# Fitting a helical minibinder to a YtkA-like domain

The binder covers a surface made mostly of loops, where methionines, a proline, a histidine and glycines lie among charged side chains. This surface belongs to a YtkA-like domain-containing protein from Bacillales, and the 87-residue minibinder meets it with its second and third helices.

Target sequence: MKKIAGFVLLAGILLTGCGSDNDWVANVQAPAQYIGEQELPITIEIKEQGQPVTGLQVKAQFEMKKMDHGKVEAMFTDGGNGTYTGKVKLPMGGEWLVNVNMSNGKRTEEQTLQFKTERVEAK

Starting binder sequence: HLSPEEMERAVREAKREVMGELREIIRELERLPGAEESIEIVREAMRFVREEVREWRRAGGKIPAERMRNVLMDYVDFARWILKKAQ

A model of the two together, with the target as the first chain:
Amino acid sequence: MKKIAGFVLLAGILLTGCGSDNDWVANVQAPAQYIGEQELPITIEIKEQGQPVTGLQVKAQFEMKKMDHGKVEAMFTDGGNGTYTGKVKLPMGGEWLVNVNMSNGKRTEEQTLQFKTERVEAK
Amino acid sequence: HLSPEEMERAVREAKREVMGELREIIRELERLPGAEESIEIVREAMRFVREEVREWRRAGGKIPAERMRNVLMDYVDFARWILKKAQ
Repeated sequence: MKKIAGFVLLAGILLTGCGSDNDWVANVQAPAQYIGEQELPITIEIKEQGQPVTGLQVKAQFEMKKMDHGKVEAMFTDGGNGTYTGKVKLPMGGEWLVNVNMSNGKRTEEQTLQFKTERVEAK
Repeated sequence: HLSPEEMERAVREAKREVMGELREIIRELERLPGAEESIEIVREAMRFVREEVREWRRAGGKIPAERMRNVLMDYVDFARWILKKAQ
């Protein structure tokens, strides 16, 4: 009687797999270091059930983790094998949150990713 | 290569320089109408500069002073970006 509620909650989560059907899973790669004033190349890899997903419209909003300001946006170009590339100028280094928007025209999914980059001097 | 004392002095000097630049950016913002929010953002950056140095010190000052200078200078770049947006 008292222990059935926990099982029902877990079972409910598992059953939503058929309804969601579509875990587009994104991963971000960025250089660990960047030279100020230069564009930083960003790569986003997108898979569905372990398989590359092509043909998506991909855009991202970059937000600093420490401060609520300095949002930067970028569009990403489909490389053809589940890899999407873009370039951004960041106002500073540090820890960044990347809010990725992925769309195929019928469906839109969002995922938040993280990366860290450090400013270095050119020379 | 620097002694701990030399590294501490170098970090203090970098902090002083960065704080001076941030104050100068605030003075520029004060000349603009309606820049109150931008001024507060740069004041927040000044608080983070102080925190970065405190955290560096708490961690035993292990990060080299040149690298700490780059960390602190990021806040100047950020504040300049804020200033550009306000103009």

All structures and binding effects here are computed, and none is measured in a laboratory. Each mutant carries edits to the binder and is compared with its parent, the current lead, which at first is the starting design.

## 1. Arg67 and Phe78

With tyrosine in place of Arg67 and valine in place of Phe78, the binder likely ranks far below the current lead. Both positions lie on helix 3. In the lead, Arg67 forms a salt bridge with target Glu118, while Phe78 nestles among target Met64, Met67, His69 and Met92. The mutant has no reliable pose, and losing either the charge or the ring could be responsible.

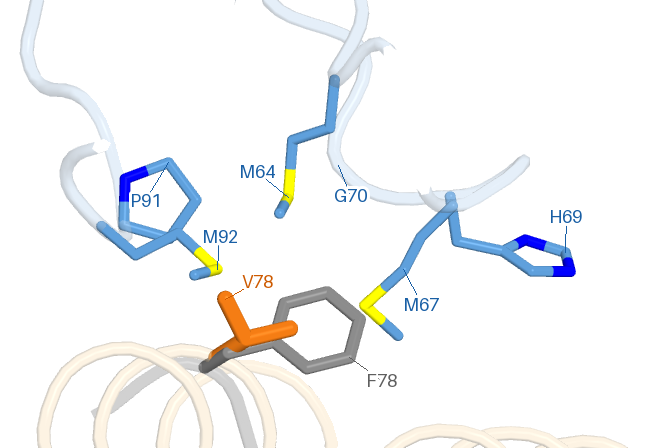
Valine (new side chain, orange) in place of Phe78 (old side chain, gray), with target Met64, Met67, His69 and Met92 in blue. Dashes in these pictures mark polar contacts in a single prediction; a bond that most other predictions lack is treated as absent in the text.

## 2. Glu44 and Asp74

The mutant with arginine in place of Glu44 and glutamate in place of Asp74 loses predicted affinity. Glu44, on helix 2, rests against target Met67, and Asp74, on helix 3, hydrogen-bonds to the backbone of target Gly93. A backbone partner offers little freedom to adjust, so glutamate may be too long, although the new contacts are uncertain.

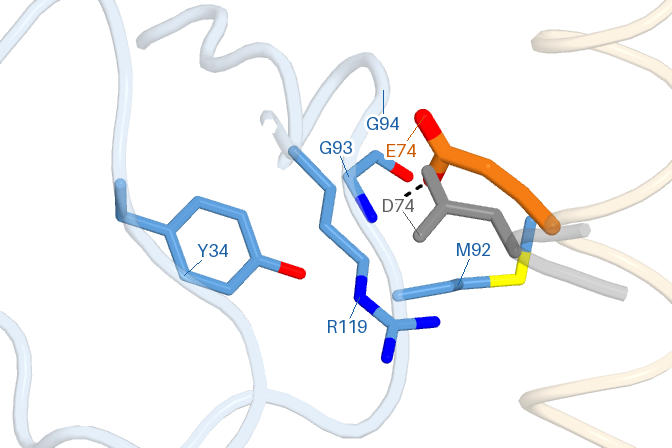
Glutamate in place of Asp74, near target Met92, Gly93 and Arg119.

## 3. Ile41 and Glu44

Built into the current lead, alanine in place of Ile41 and glutamine in place of Glu44 roughly preserve predicted binding. Ala41, on helix 2, still meets target His69, while Gln44 only grazes target Met67. Binder Glu66 also comes near the like-charged target Glu121. Neither replaced side chain seems essential, but the edits are not kept.

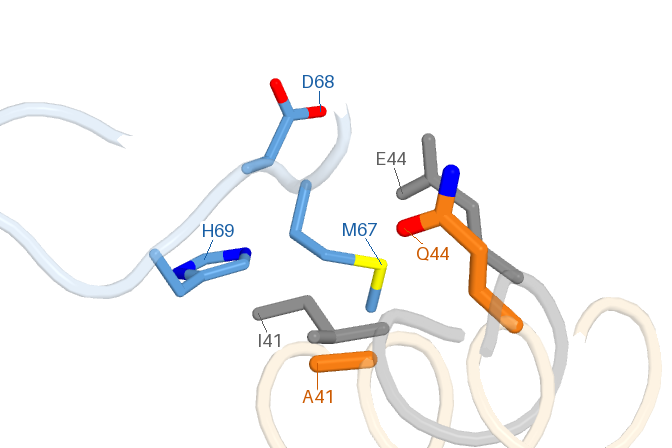
Alanine in place of Ile41 and glutamine in place of Glu44, near target Met67 and His69.

## 4. Glu37 and Phe78

With glutamine in place of Glu37 and asparagine in place of Phe78, the binder likely falls far behind the current lead. Glu37 has no lasting target contact, so suspicion falls on position 78. The mutant cannot be placed reliably, but a small polar amide seems a poor partner for methionines.

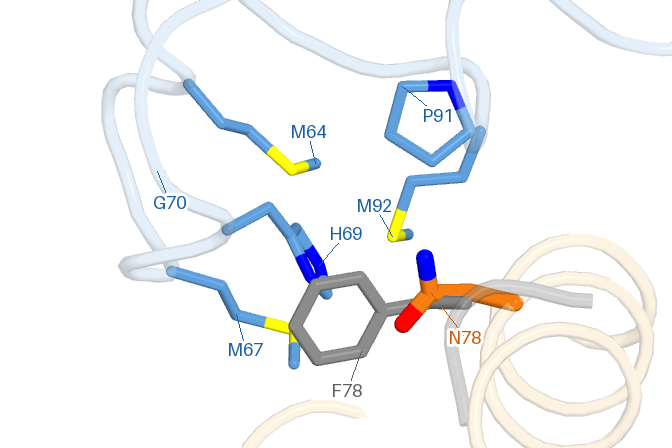
Asparagine in place of Phe78, near target Met64, Met67 and Met92.

## 5. Asp74 and Trp81

The mutant with histidine in place of Asp74 and glutamine in place of Trp81 suffers a large loss of predicted affinity. Trp81, on helix 3, lies across target Gly70 and Pro91, residues that a flat ring can approach closely. Losing that cover or the bond to target Gly93 could explain why no clear pose emerges.

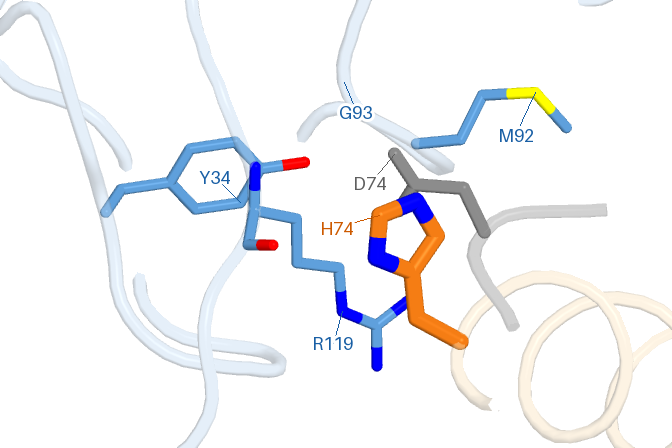
Histidine in place of Asp74, near target Tyr34, Gly93 and Arg119.

## 6. Glu44 and Tyr75

Introduced into the current lead, arginine in place of Glu44 and phenylalanine in place of Tyr75 loosen predicted binding. Tyr75, on helix 3, presses against target Met67 and Met92, and phenylalanine keeps its ring but drops the hydroxyl. Without a dependable structure, that loss cannot be separated from the charge reversal at binder position 44.

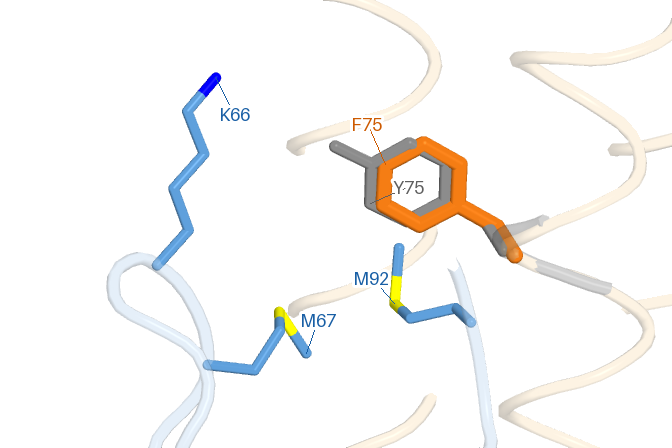
Phenylalanine in place of Tyr75, near target Lys66, Met67 and Met92.

## 7. Asp74 and Asp77

With arginine in place of Asp74 and glutamate in place of Asp77, the binder likely ranks far below the current lead. Both aspartates meet target Arg119, Asp77 through a salt bridge. The new arginine may repel that residue, and the longer glutamate may shift the bridge, though the arrangement is unresolved.

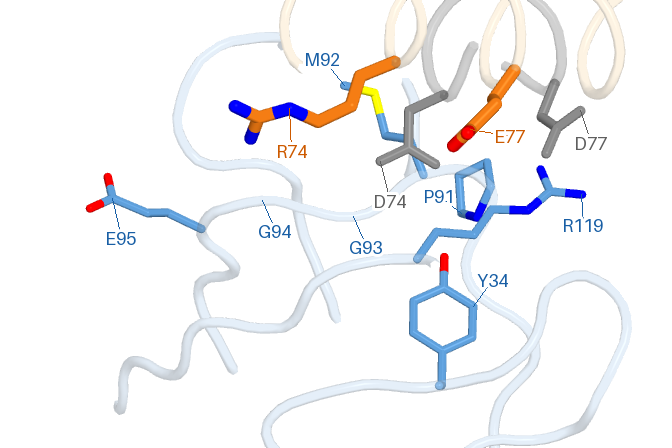
Arginine in place of Asp74 and glutamate in place of Asp77, near target Gly93 and Arg119.

## 8. Glu44 and Phe48

The mutant with proline in place of Glu44 and tyrosine in place of Phe48 is expected to lose affinity. Phe48, on helix 2, leans on target Lys66 and Met67. Proline lacks the backbone hydrogen that a helix needs and may distort this one, but the uncertain pose leaves tyrosine's share unknown.

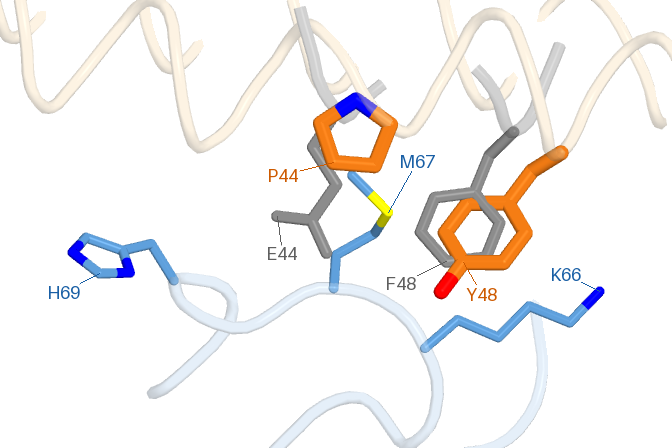
Tyrosine in place of Phe48 and proline in place of Glu44, near target Lys66 and Met67.

## 9. Tyr75 and Phe78

Built into the current lead, phenylalanine in place of Tyr75 and methionine in place of Phe78 greatly loosen predicted binding. Both original rings touch target Met67 and Met92, and the mutant finds no convincing fit. Methionine is hydrophobic but flexible, so it may be a poor substitute for a rigid, flat face.

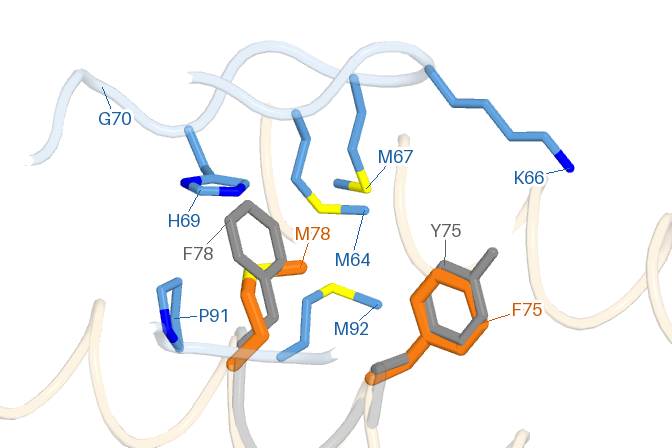
Methionine in place of Phe78 and phenylalanine in place of Tyr75, near target Met67 and Met92.

## 10. Glu37 and Phe78

With aspartate in place of Glu37 and tyrosine in place of Phe78, the binder likely ranks below the current lead. Tyrosine brings a hydroxyl toward the target methionines, and aspartate favors helices less than glutamate does. Either might carry a cost, and there is no trustworthy pose to decide between them.

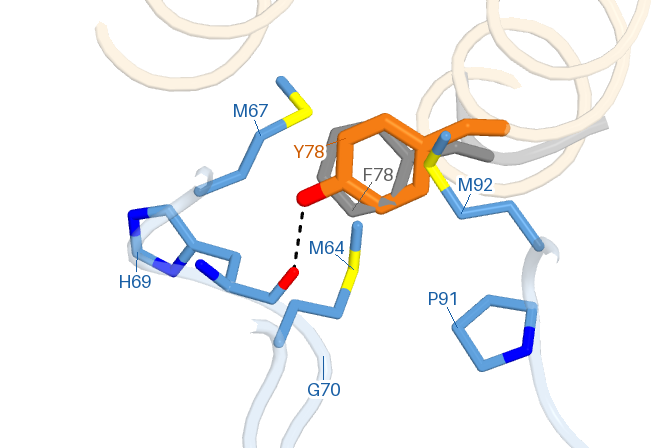
Tyrosine in place of Phe78, near target Met64, His69 and Met92.

## 11. Ile41 and Phe78

The mutant with threonine in place of Ile41 and methionine in place of Phe78 loses computed affinity. Both original side chains touch target His69. The new contacts are unclear, but the edits plausibly leave less nonpolar surface against that loop.

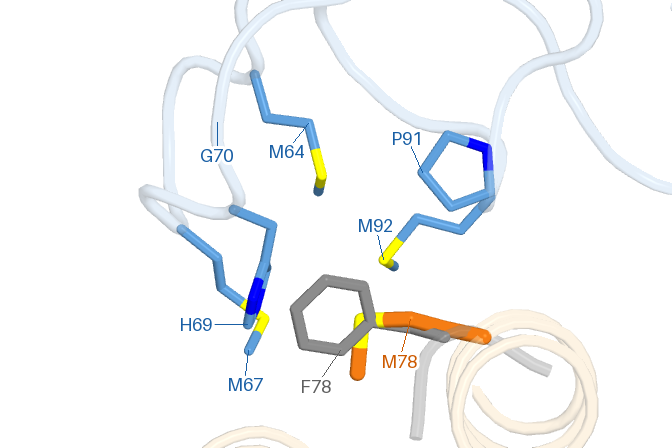
Methionine in place of Phe78, near target Met67, His69 and Met92.

## 12. Phe48 and Ile63

Introduced into the current lead, arginine in place of Phe48 and threonine in place of Ile63 tighten predicted binding. Arg48 still lies against target Met67, as its long hydrocarbon stem allows, while binder loop position 63 makes no steady contact before or after. Elsewhere, binder Asn70 gains a hydrogen bond to target Arg119 and contact with target Val120, and binder Phe78 leaves target His69. A shift in seating may explain the gain. Both edits carry forward.

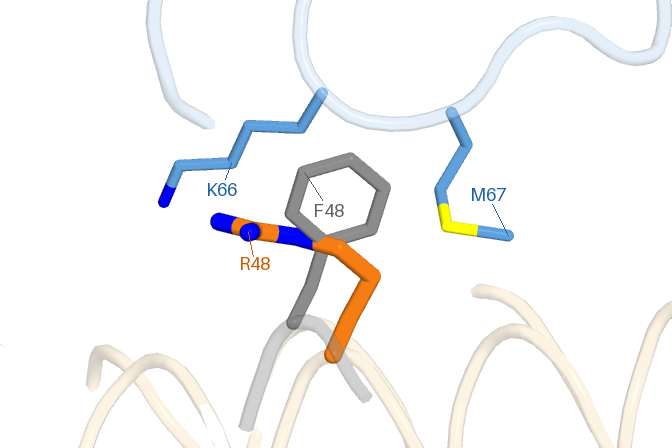
Arginine in place of Phe48, near target Lys66 and Met67.

## 13. Lys15 and Arg48

With valine in place of Lys15 and leucine in place of Arg48, the binder likely trails the current lead. Position 15, on helix 1, stays off the interface, and Leu48 still touches target Met67. However, binder Asn70 loses target Arg119 and Val120, suggesting that the edits affect how helix 3 sits.

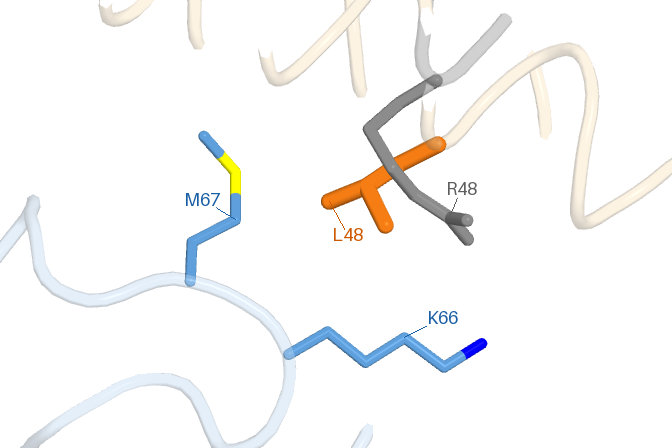
Leucine in place of Arg48, near target Lys66 and Met67.

## 14. Asn70 and Phe78

The mutant with alanine in place of Asn70 and tyrosine in place of Phe78 loses predicted affinity. Tyr78 gains a hydrogen bond to the backbone of target His69. Ala70, however, gives up the bond to target Arg119 and only brushes it, and binder Met73 loses that arginine too. These losses may outweigh the new bond.

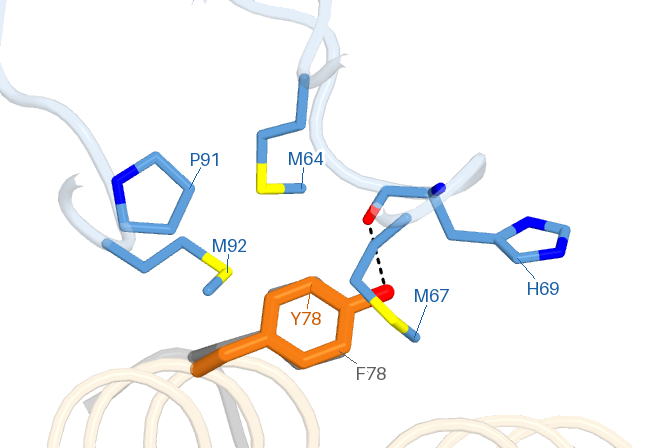
Tyrosine in place of Phe78, near target Met67, His69 and Met92.

## 15. Glu52 and Phe78

Built into the current lead, lysine in place of Glu52 and leucine in place of Phe78 sharply weaken predicted binding. Position 52, on helix 2, loses its salt bridge to target Lys66. Leu78 keeps target Met67 and Met92 but no longer reaches Met64. A new hydrogen bond from binder Arg48 to the backbone of target Lys66 apparently cannot compensate.

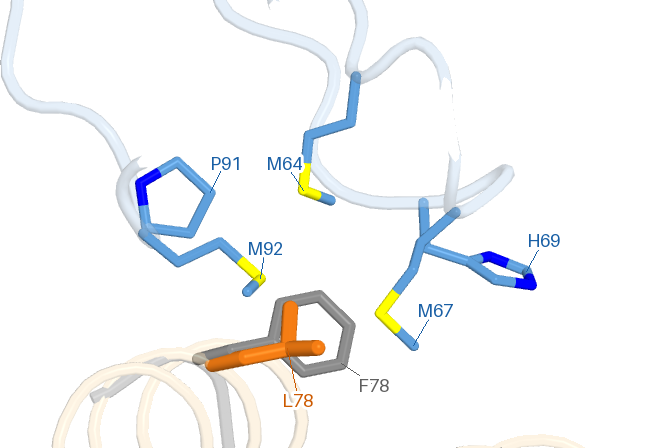
Leucine in place of Phe78, near target Met64, Met67 and Met92.

## 16. Asn70 and Phe78

With glutamine in place of Asn70 and methionine in place of Phe78, the binder likely ranks far below the current lead. No reliable complex emerges. The longer amide may miss target Arg119, while the target methionines lose an aromatic partner.

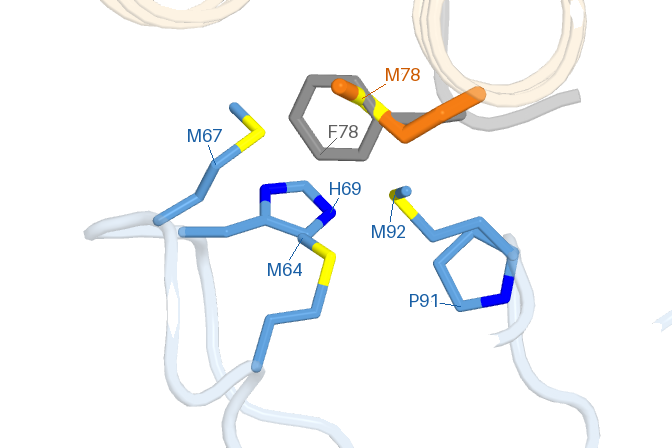
Methionine in place of Phe78, near target Met64, Pro91 and Met92.

## 17. Asp74 and Phe78

The mutant with proline in place of Asp74 and histidine in place of Phe78 loses much of its predicted affinity. In the current lead, Asp74 hydrogen-bonds to target Tyr34 and Gly93. Proline's side chain can do neither and may bend helix 3, while histidine is smaller and more polar than phenylalanine. The mutant's own placement is uncertain.

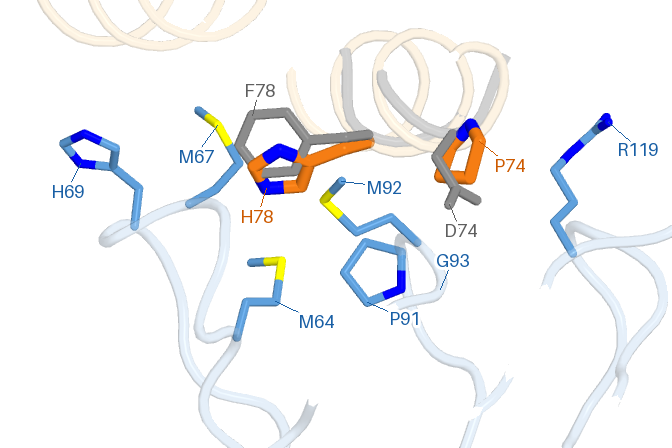
Histidine in place of Phe78 and proline in place of Asp74, overlaid on the earlier design's pose near target Met92, Gly93 and Arg119.

## 18. Arg31 and Phe78

Introduced into the current lead, glycine in place of Arg31 and tyrosine in place of Phe78 tighten predicted binding. Tyr78 retains target Met64, Met67 and Met92 and hydrogen-bonds to the backbone of target His69, although binder Arg48 loses target Met67. Unlike mutant 14, this one keeps binder Asn70, which may let the added bond pay off. Position 31, on helix 1, has no lasting target contact but could contribute indirectly. Both edits carry forward.

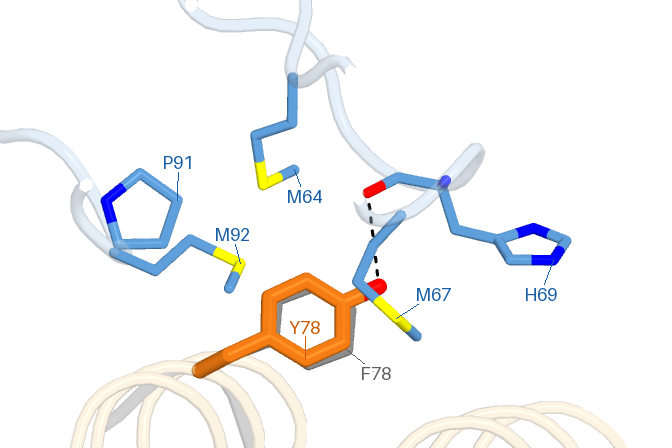
Tyrosine in place of Phe78, near target Met64, Met67, His69 and Met92.

## 19. Glu44 and Asp74

With aspartate in place of Glu44 and asparagine in place of Asp74, the binder likely ranks above the current lead. Asn74 keeps the bond to target Gly93 and the contacts with target Met92 and Arg119, but loses the bond to target Tyr34. Asp44 scarcely reaches target Met67, which binder Arg48 regains. A neutral amide may be easier to bury than aspartate, though the contacts alone do not explain the gain. Both edits are kept.

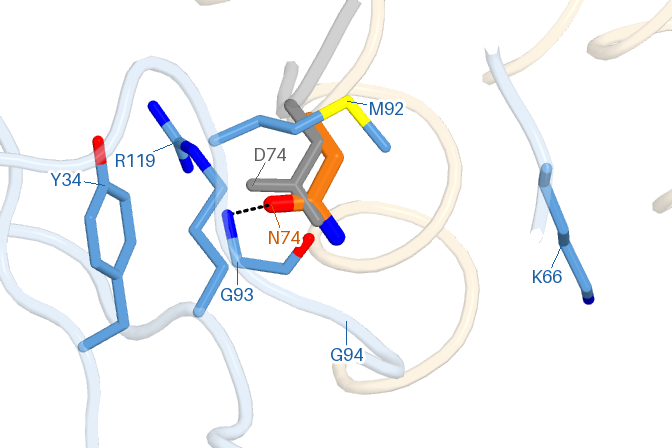
Asparagine in place of Asp74, near target Tyr34, Met92, Gly93 and Arg119.

## What the target wants

Mutant 19 is the best design overall, with a confidently modelled interface and far better predicted binding than the start. It carries Gly31, Asp44, Arg48, Thr63, Asn74 and Tyr78.

Final binder sequence: HLSPEEMERAVREAKREVMGELREIIRELEGLPGAEESIEIVRDAMRRVREEVREWRRAGGKTPAERMRNVLMNYVDYARWILKKAQ

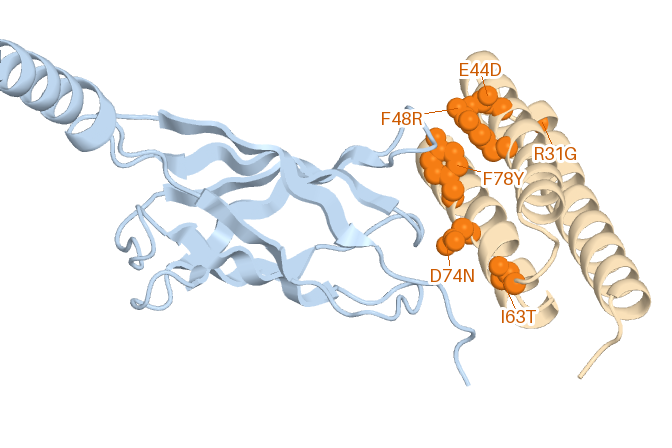
The final complex, with the target pale blue, the binder pale orange and side chains that differ from the start as orange spheres.

The predictions favor an aromatic face on helix 3. Binder Tyr75 and Tyr78 cover the target methionines, and binder Trp81 covers target Gly70 and Pro91. Position 78 appears to need a six-membered ring, with tyrosine also reaching the backbone of target His69, although its outcome varies with the accompanying edits. At binder position 74, a short polar side chain, asparagine or aspartate, suits the backbone of target Gly93.

Around this center, the favored design pairs binder Asn70 and Asp77 with target Arg119, binder Glu52 and Glu55 with target Lys66, and binder Arg67 with target Glu118. Binder Arg48 lies along target Lys66 and Met67.

Because the edits come in pairs, individual preferences remain inferences. Within that limit, the predictions favor avoiding aliphatic or smaller polar residues at binder position 78, longer or bulkier residues at 74, proline in the contact helices, and edits that strip target Lys66 or Arg119 of their partners.